The target is a STAS/SEC14 domain-containing protein from Polyangium: MRVGGHDIDVETPDLLILRIRREIFPADAEAFGAAMKAQTRGGTAFILSLIEGEIAMSATSRKAFIEAMRGIPRLVNAVVGASFGSRVLAQLVATAARVLARTGFDLAFFDDEPSARAWLRAQGCVACGAPSGPDRSSGLS

The starting design is an 85-residue minibinder: MDLKELLKEAAEKIKKSPDDPEARIKGAALVAFSWMFSDDDEDEEFNELIQYISEEDVKKGSKIVEELGLSEEEIKKLAEKFLEE

Backbone model:
Amino acid sequence: MRVGGHDIDVETPDLLILRIRREIFPADAEAFGAAMKAQTRGGTAFILSLIEGEIAMSATSRKAFIEAMRGIPRLVNAVVGASFGSRVLAQLVATAARVLARTGFDLAFFDDEPSARAWLRAQGCVACGAPSGPDRSSGLS
Amino acid sequence: MDLKELLKEAAEKIKKSPDDPEARIKGAALVAFSWMFSDDDEDEEFNELIQYISEEDVKKGSKIVEELGLSEEEIKKLAEKFLEE
């Protein structure tokens, strides 16, 4: 599904995939938050973020994103392809989520999608890999 | 409030003391704070300061902000104190 300049896709049962291109506007941030809430399973939303270009947010978009995350207990976000500036922005988002939205936020950066998916599987994401996790566990052995 | 001045002073302090990790971590804490609370979309001082800190500095500075649990007013006061030595 296209949202502004971005794409939002779901891999059943529990993975949200965001393709993020440049500017995140307030409406985009709201759509991302709604998708994260819809994909919260057992209190956790698993996210694969694929970065295409330099990400930016206005103050208005930042505030919208923080409000959209409010009420989500835990986000686990694996980020692929982020430049230095985009990695800084993602870390600032995570800090704001923890401080202002009181959301648990686990964040990691990767050079390639297979590595990001392996990490998400280790965090409990079922869609991200081999059929090794129990139905209800966090996916850690 | 003079967040832009604080960001500018933090960048100057890092430039004068390039081997001082504490100056970079304090600057990164100010970056994290400024990002959360500033209404200014075209903050040249913010963008300048980011050029002098590493990803690890941002992680450490952000953790300071997360662990302190301070209000906007309290963080501004702390940032001013950090820059005075």

The site centres on a hydrophobic, helical stretch of the target that includes Val88, Leu89, Leu92, Val93, Ala96, Val99 and Leu100. From the binder's second helix, Val31, Trp35, Met36 and Phe37 rest on this surface, and Trp35 also reaches the target's Arg62. From the binder's fourth helix, Val58 meets target Val88, Ser62 hydrogen-bonds to target Thr95, and Glu55 and Glu66 form salt bridges with target Arg87 and Arg98, respectively.

Each trial mutates the parent, meaning the best binder so far. All structures and effects on binding are computer predictions, not measurements.

What are Met36 to Gly, Val58 to Ile and Ser62 to Val together likely to do to binding? Likely diminish it greatly. Met36 lies against the target's Ala96, Val99 and Leu100, a patch that glycine leaves almost bare. Val62 still touches target Thr95 but cannot keep the hydrogen bond, while Ile58 adds contact with target Gln91. Lost packing and glycine's tendency to loosen helices are plausible causes, though the mutations are not separated here.

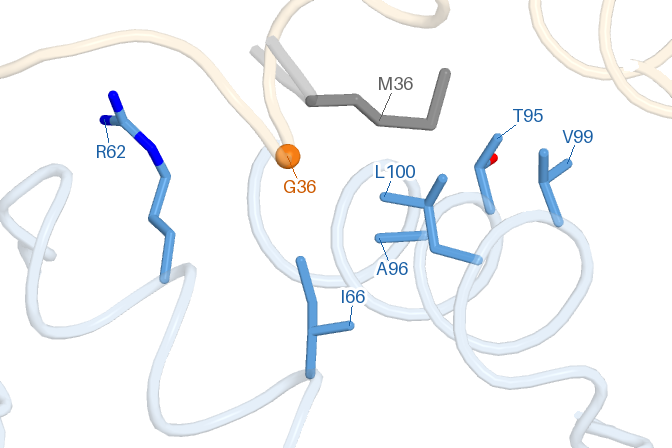
Met36 to Gly, with the old side chain in gray, the new residue in orange, and target residues including Ala96, Val99 and Leu100 in blue. Only one of the repeated predictions is pictured each time, with dashes for its possible hydrogen bonds; only those that persist from model to model count as bonds in the text.

Might the Met36 to Lys variant be expected to bind the target more poorly? Yes, much poorer binding is expected. Of methionine's target partners, lysine keeps only Leu100. The binder shifts, and its Phe37 comes away from that leucine. A charged tip probably suits this greasy patch badly, even on a long, flexible side chain.

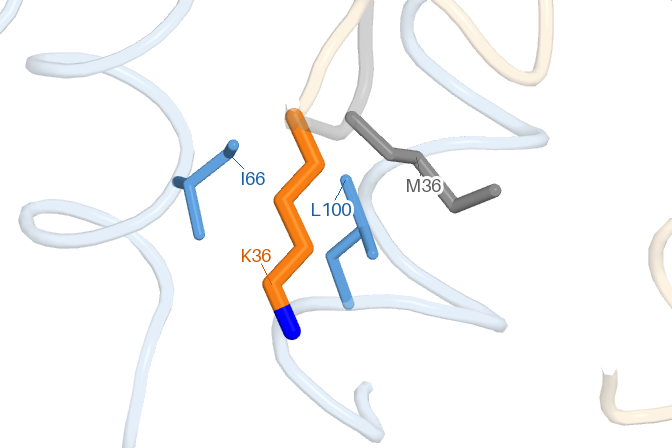
Met36 to Lys near target Ile66 and Leu100, with the old binder laid onto the new pose.

How is the thermodynamic favourability of binding affected by Lys4 to Ser, Trp35 to Ile and Met36 to Leu? It is predicted to fall sharply. In the parent, Lys4 has no lasting contact, while Trp35 and Met36 cover much of the target's hydrophobic surface. The variant yields no reliable bound structure, so it is only an inference that the shorter, branched replacements fill that space poorly.

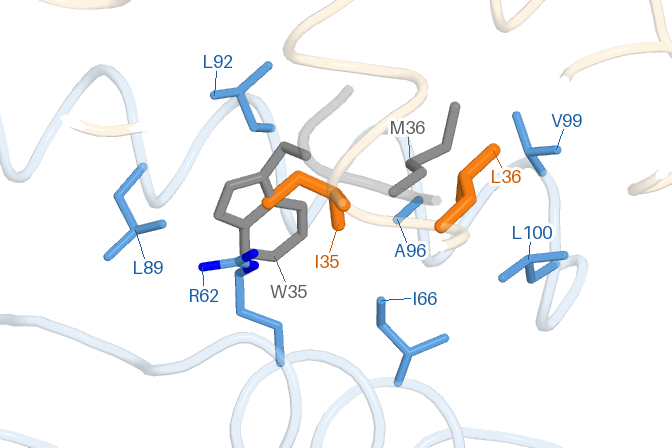
Trp35 to Ile and Met36 to Leu, with target residues including Arg62, Leu92, Ala96 and Leu100.

What are Ser62 to Ala and Glu66 to Lys likely to do to binding? Likely weaken it severely. Both original residues hydrogen-bond to the target's Thr95, and Glu66 pairs with its Arg98. The variant cannot be placed with confidence, but alanine lacks the hydroxyl, and lysine would presumably repel the arginine that glutamate attracts.

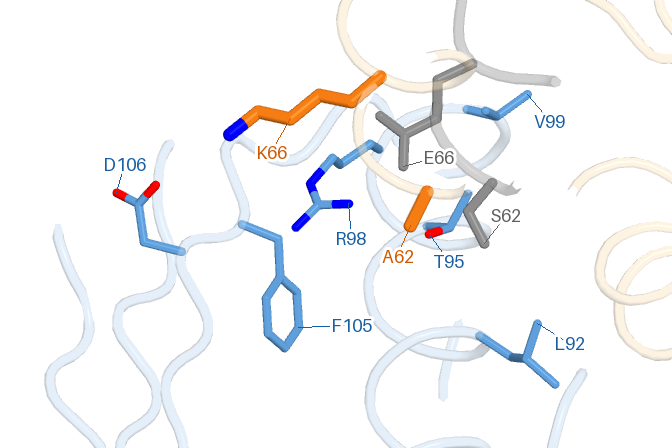
Ser62 to Ala and Glu66 to Lys beside target Thr95, Arg98 and Val99.

Might a variant with Ile50 to Pro, Ile53 to Leu and Glu55 to Val be expected to bind more poorly? Yes, it should bind far more poorly. The two isoleucines only skim the target, but Glu55 pairs with its Arg87 and hydrogen-bonds to its Gln91, which valine's side chain cannot do. Proline may also disrupt the binder's third helix. With no dependable model of the complex, either explanation remains possible.

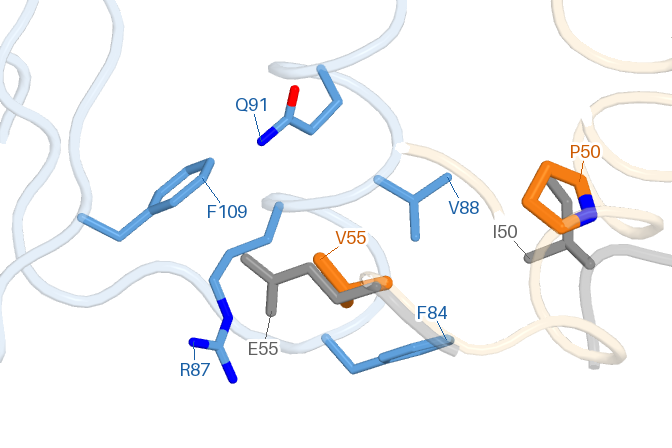
Glu55 to Val and Ile50 to Pro near target Phe84, Arg87, Val88 and Gln91.

How does Val58 to Thr affect the favourability of binding? The prediction is a steep drop. Valine sits against the target's Val88, whereas threonine only grazes it, and a new contact there from binder Ile50 does not compensate. The two side chains are nearly the same size, which suggests that the cost lies in bringing a hydroxyl into a nonpolar contact.

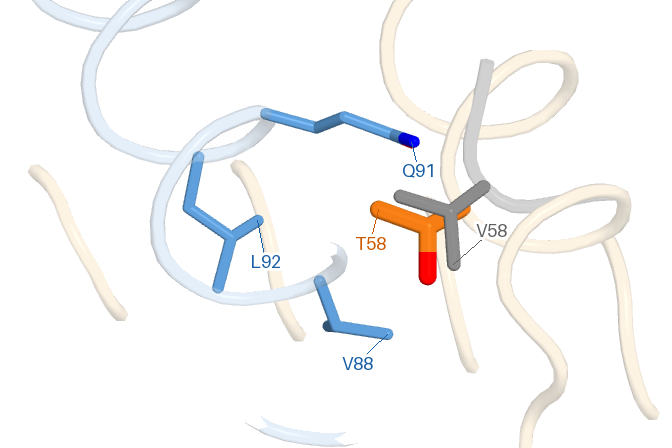
Val58 to Thr with target Val88, Gln91 and Leu92.

What's Trp35 to Phe likely to do to binding? Likely enhance it, and this variant becomes the parent. Phenylalanine gives up the target's Met57 and a backbone hydrogen bond to its Arg62, yet still lies against Arg62, Leu89, Leu92, Val93 and Ala96. Nearby, binder Ser38 now bonds to target Arg62 and Lys63, and binder Asp40 takes over from Asp41 in bonding to the backbone of target Ala59. The smaller ring may let this segment settle more comfortably.

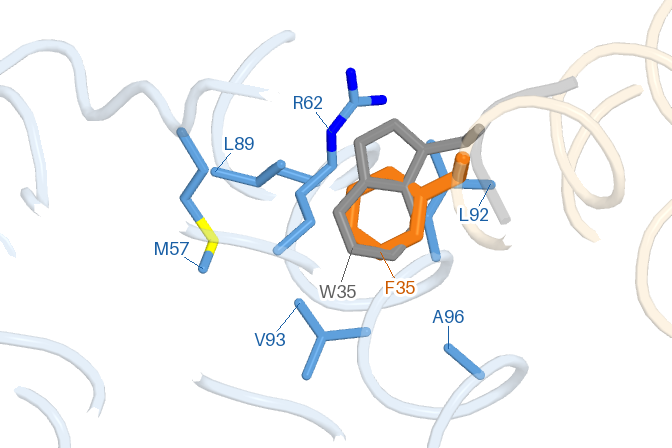
Trp35 to Phe among target Met57, Arg62, Leu89, Leu92, Val93 and Ala96.

Might the Glu5 to Lys variant be expected to bind more poorly? No; binding should be similar, and the parent stays. Neither residue engages the target from this spot on the first helix, which probably explains why the charge reversal is tolerated, even though binder Phe35 loses touch with target Leu89.

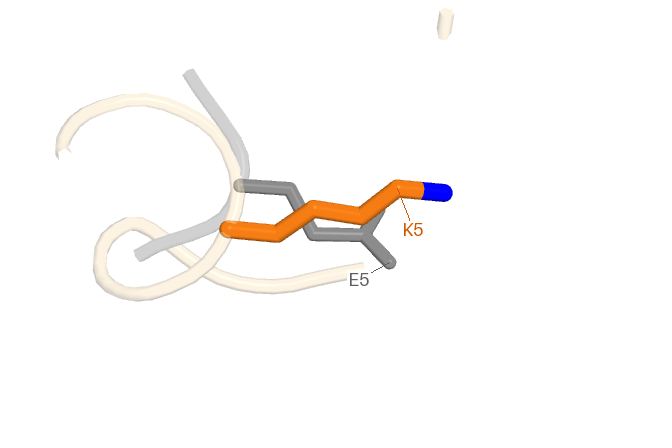
Glu5 to Lys, with no target residue close enough to draw.

How is the favourability of binding affected by Val31 to Thr, Ser34 to Gly and Asp39 to Gln? It is computed to go down a long way. Thr31 keeps valine's contact with target Leu92 but makes it more polar, Gly34 may loosen the second helix, and Gln39 loses aspartate's salt bridge to target Lys63. Binder Glu66 also lets go of target Thr95. Any of these could contribute.

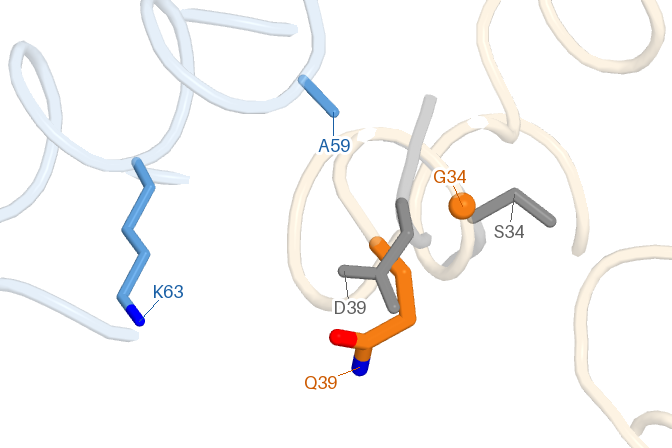
Asp39 to Gln and Ser34 to Gly, with target Ala59 and Lys63.

What are Ile53 to Ser and Leu70 to Gly likely to do to binding? Likely nothing much, so the parent is unchanged. Both are loop positions at the fringe of the interface. Ser53 brushes the target's Phe84 as isoleucine does, along with Val88, and Gly70 comes just within reach of target Val99.

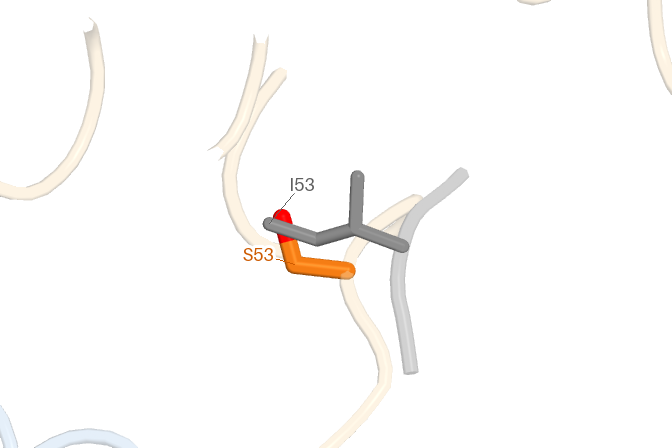
Ile53 to Ser, with no target residue near enough to show.

Might a variant with Val31 to Ile, Ser38 to Gly and Leu70 to Gly be expected to bind more poorly? No; it should bind better, and all three mutations pass into the parent. Ile31 offers target Leu92 a larger hydrophobic partner, and Gly70 again grazes target Val99. Gly38 gives up serine's hydrogen bonds to target Arg62 and Lys63, and binder Asp43 loses a salt bridge to that arginine. Snugger packing or more relaxed loops may outweigh these losses, but the contacts do not settle it.

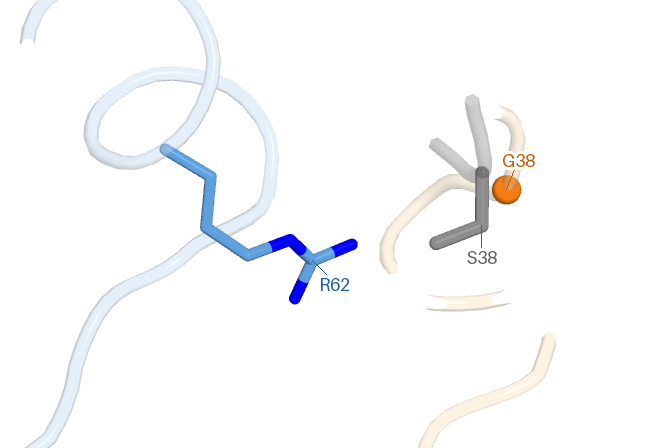
Ser38 to Gly beside target Arg62.

How does Glu67 to Asn affect the thermodynamic favourability of binding? It is predicted to be about the same, and the mutation is not kept. Although it adjoins Glu66 on the binder's fourth helix, this position makes no persistent target contact with either side chain.

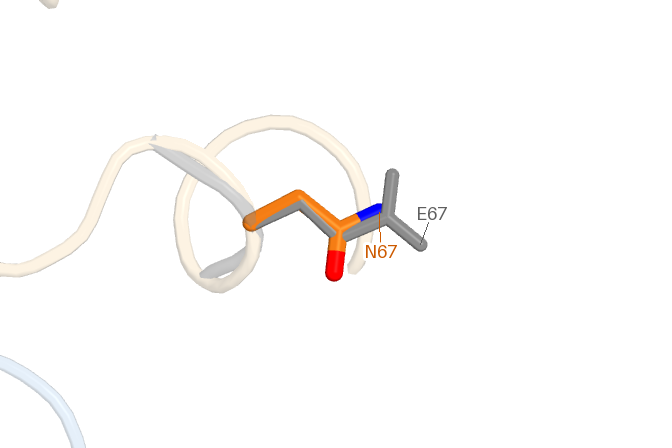
Glu67 to Asn, with no target residue within drawing range.

What are Phe35 to Leu and Glu66 to Lys likely to do to binding? Likely diminish it greatly. The pair removes the aromatic ring from the target's hydrophobic surface and reverses the charge facing its Arg98. No trustworthy bound arrangement emerges, as in the earlier trial containing Lys66, though neither trial tests that mutation alone.

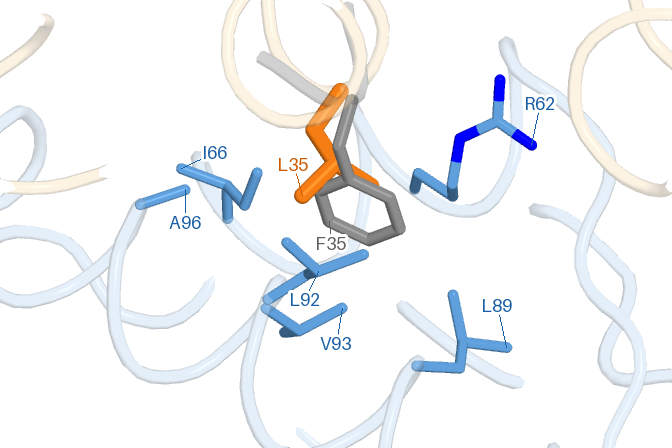
Phe35 to Leu, with target residues including Arg62, Leu89, Leu92 and Val93.

Might a variant with Met36 to Leu, Val58 to Leu and Glu66 to Asp be expected to bind more poorly? Yes, poorer binding is expected. The leucines keep the old contacts, with Leu36 adding target Thr95 and Leu58 adding target Leu92. Asp66, however, loses the salt bridge to target Arg98 and the hydrogen bond to Thr95. Aspartate seems too short for these interactions despite its charge, although the leucines may share the blame.

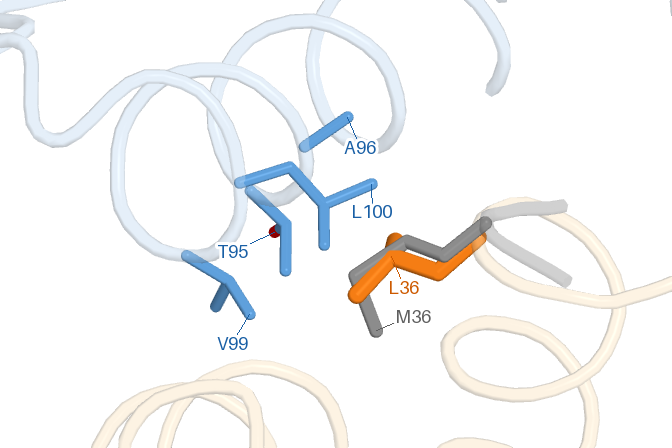
Met36 to Leu with target Thr95, Ala96, Val99 and Leu100.

How is the favourability of binding affected by Lys59 to Ala? It is expected to be essentially unaffected, so the parent stands. Lysine makes only glancing contact with the target's Gln91, as does alanine, so the long side chain appears to contribute little here.

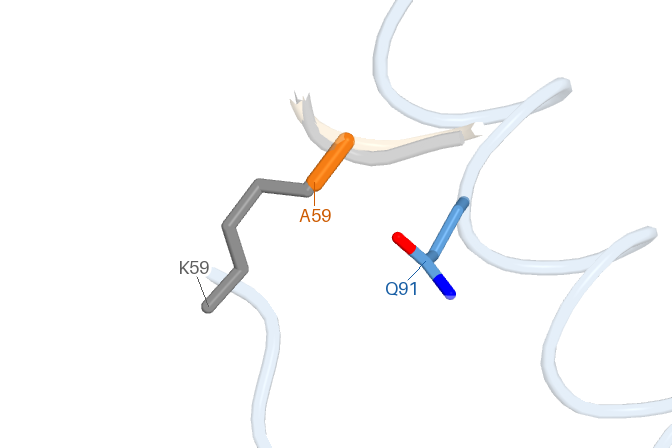
Lys59 to Ala near target Gln91.

What's Asp39 to Leu likely to do to binding? Likely diminish it. Aspartate by now only brushes the target's Ala59 and Arg62, and leucine finds no steady partner. Binder Asp40 trades its hydrogen bond to Ala59 for a salt bridge to Arg62, while Ile31 and Phe35 lose contact with target Leu92 and Ala96, respectively. This loop residue may matter chiefly by positioning its neighbours.

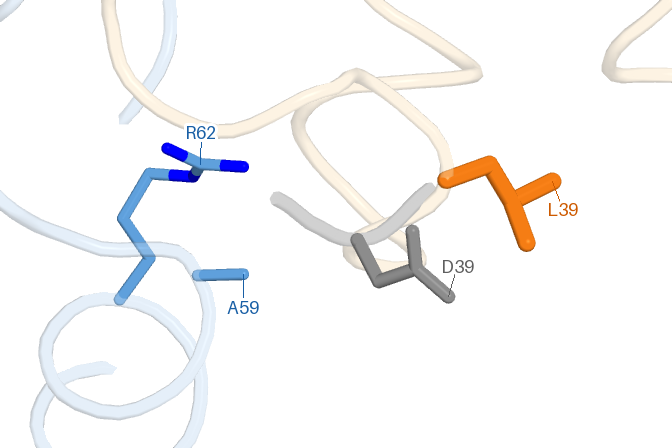
Asp39 to Leu with target Ala59 and Arg62.

Might Asp39 to Leu combined with Glu66 to Met be expected to give poorer binding? Yes, far poorer binding is expected. Leu39 again makes no stable contact. Met66 touches the target's Arg98 but cannot form a salt bridge, and it loses target Thr95 and Val99. Since Leu39 alone costs less, the further decline points to the loss of glutamate's interactions.

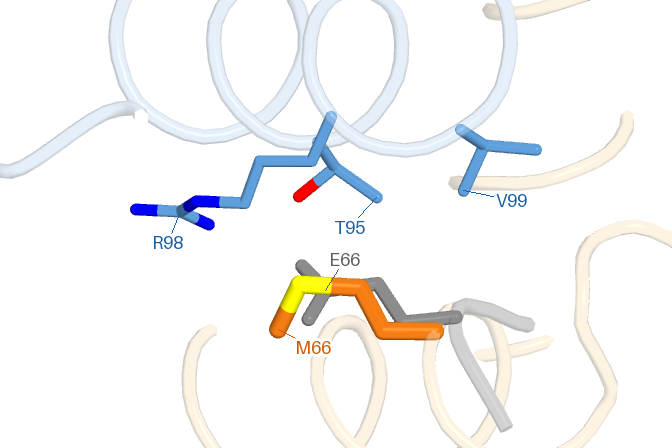
Glu66 to Met with target Thr95, Arg98 and Val99.

How do Asp39 to Val, Asp40 to Asn and Ile50 to Ala affect the favourability of binding? It is predicted to go down sharply. Val39 has no regular partner, Asn40 touches target Ala59 without aspartate's hydrogen bond, and Ala50 cannot reach target Val88 as isoleucine does. Binder Phe35 and Phe37 also slip off target Ala96 and Leu100, respectively, so several losses probably add up.

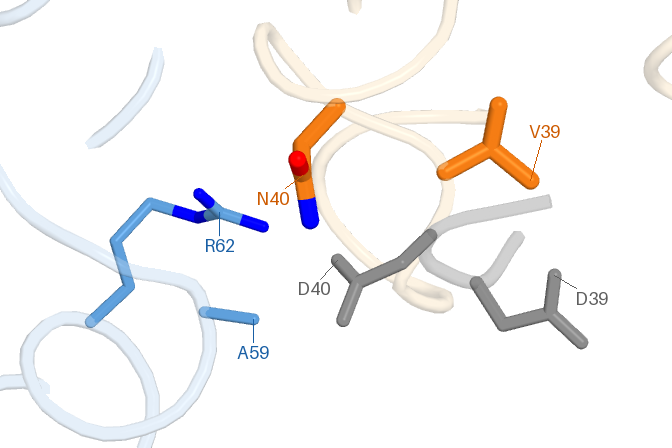
Asp40 to Asn and Asp39 to Val near target Ala59 and Arg62, with the old binder laid onto the new pose.

What are Ala10 to Gln and Ile14 to Val likely to do to binding? Likely enhance it, and both are kept. Neither first-helix position has steady contact with the target before or after. The gains appear elsewhere: binder Gly70 makes a backbone hydrogen bond to target Arg102, and binder Glu72 and Ile75 settle against target Leu100 and Val99, respectively. The mutations may alter how the binder's helices fit together, bringing the fifth closer to the target.

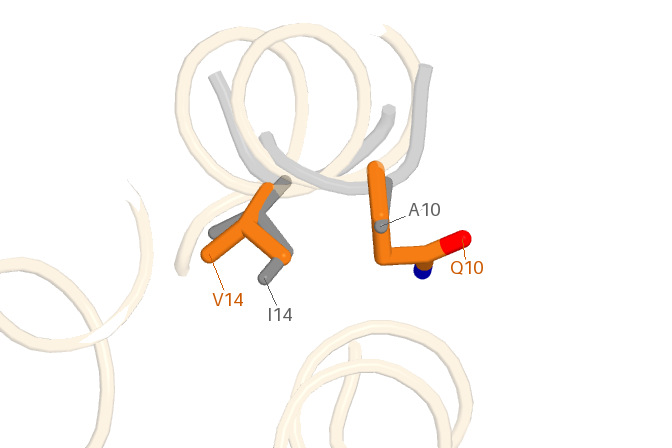
Ala10 to Gln and Ile14 to Val, with no target residue close enough to appear.

Which design comes out best overall? It is the one carrying Ala10 to Gln, Ile14 to Val, Val31 to Ile, Trp35 to Phe, Ser38 to Gly and Leu70 to Gly. It is predicted to bind far better than the starting design, and its interface is modelled with confidence.

Its sequence is: MDLKELLKEQAEKVKKSPDDPEARIKGAALIAFSFMFGDDDEDEEFNELIQYISEEDVKKGSKIVEELGGSEEEIKKLAEKFLEE

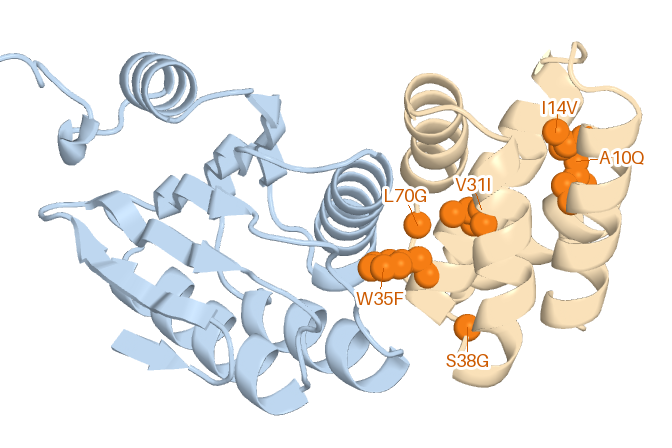
The whole final complex, with the target in pale blue, the binder in pale orange and the side chains that differ from the start as orange spheres.

What, then, does this target want from a binder? The predictions favour a hydrophobic centre flanked by acidic side chains. On the binder's second helix, that means Ile31 against target Leu92, an aromatic ring at 35 spanning target Arg62 and the surface around Leu92 and Val93, and Met36 and Phe37 at the target's Leu100 end. Phenylalanine is preferred to tryptophan at 35. Nonpolar Ile50 and Val58 cover target Val88, and Ile75 meets target Val99.

Around that centre, the predictions favour a full-length glutamate at 66 for target Arg98 and Thr95. The best design also has Ser62 against Thr95, Glu55 and Glu72 paired with target Arg87 and Arg70, and Asp40 bonded to the backbone of target Ala59, though none of these four is tested alone.

The clearest things to avoid, by prediction, are lysine at binder position 36, threonine at 58, leucine in place of Asp39, and giving up Glu66. Aliphatic residues at 35 and new glycines or prolines within helices also fare badly, but appear only alongside other mutations. Binder positions 5, 59 and 67 tolerate the substitutions tried, while positions away from the interface, such as 10 and 14, can still shape the predicted fit.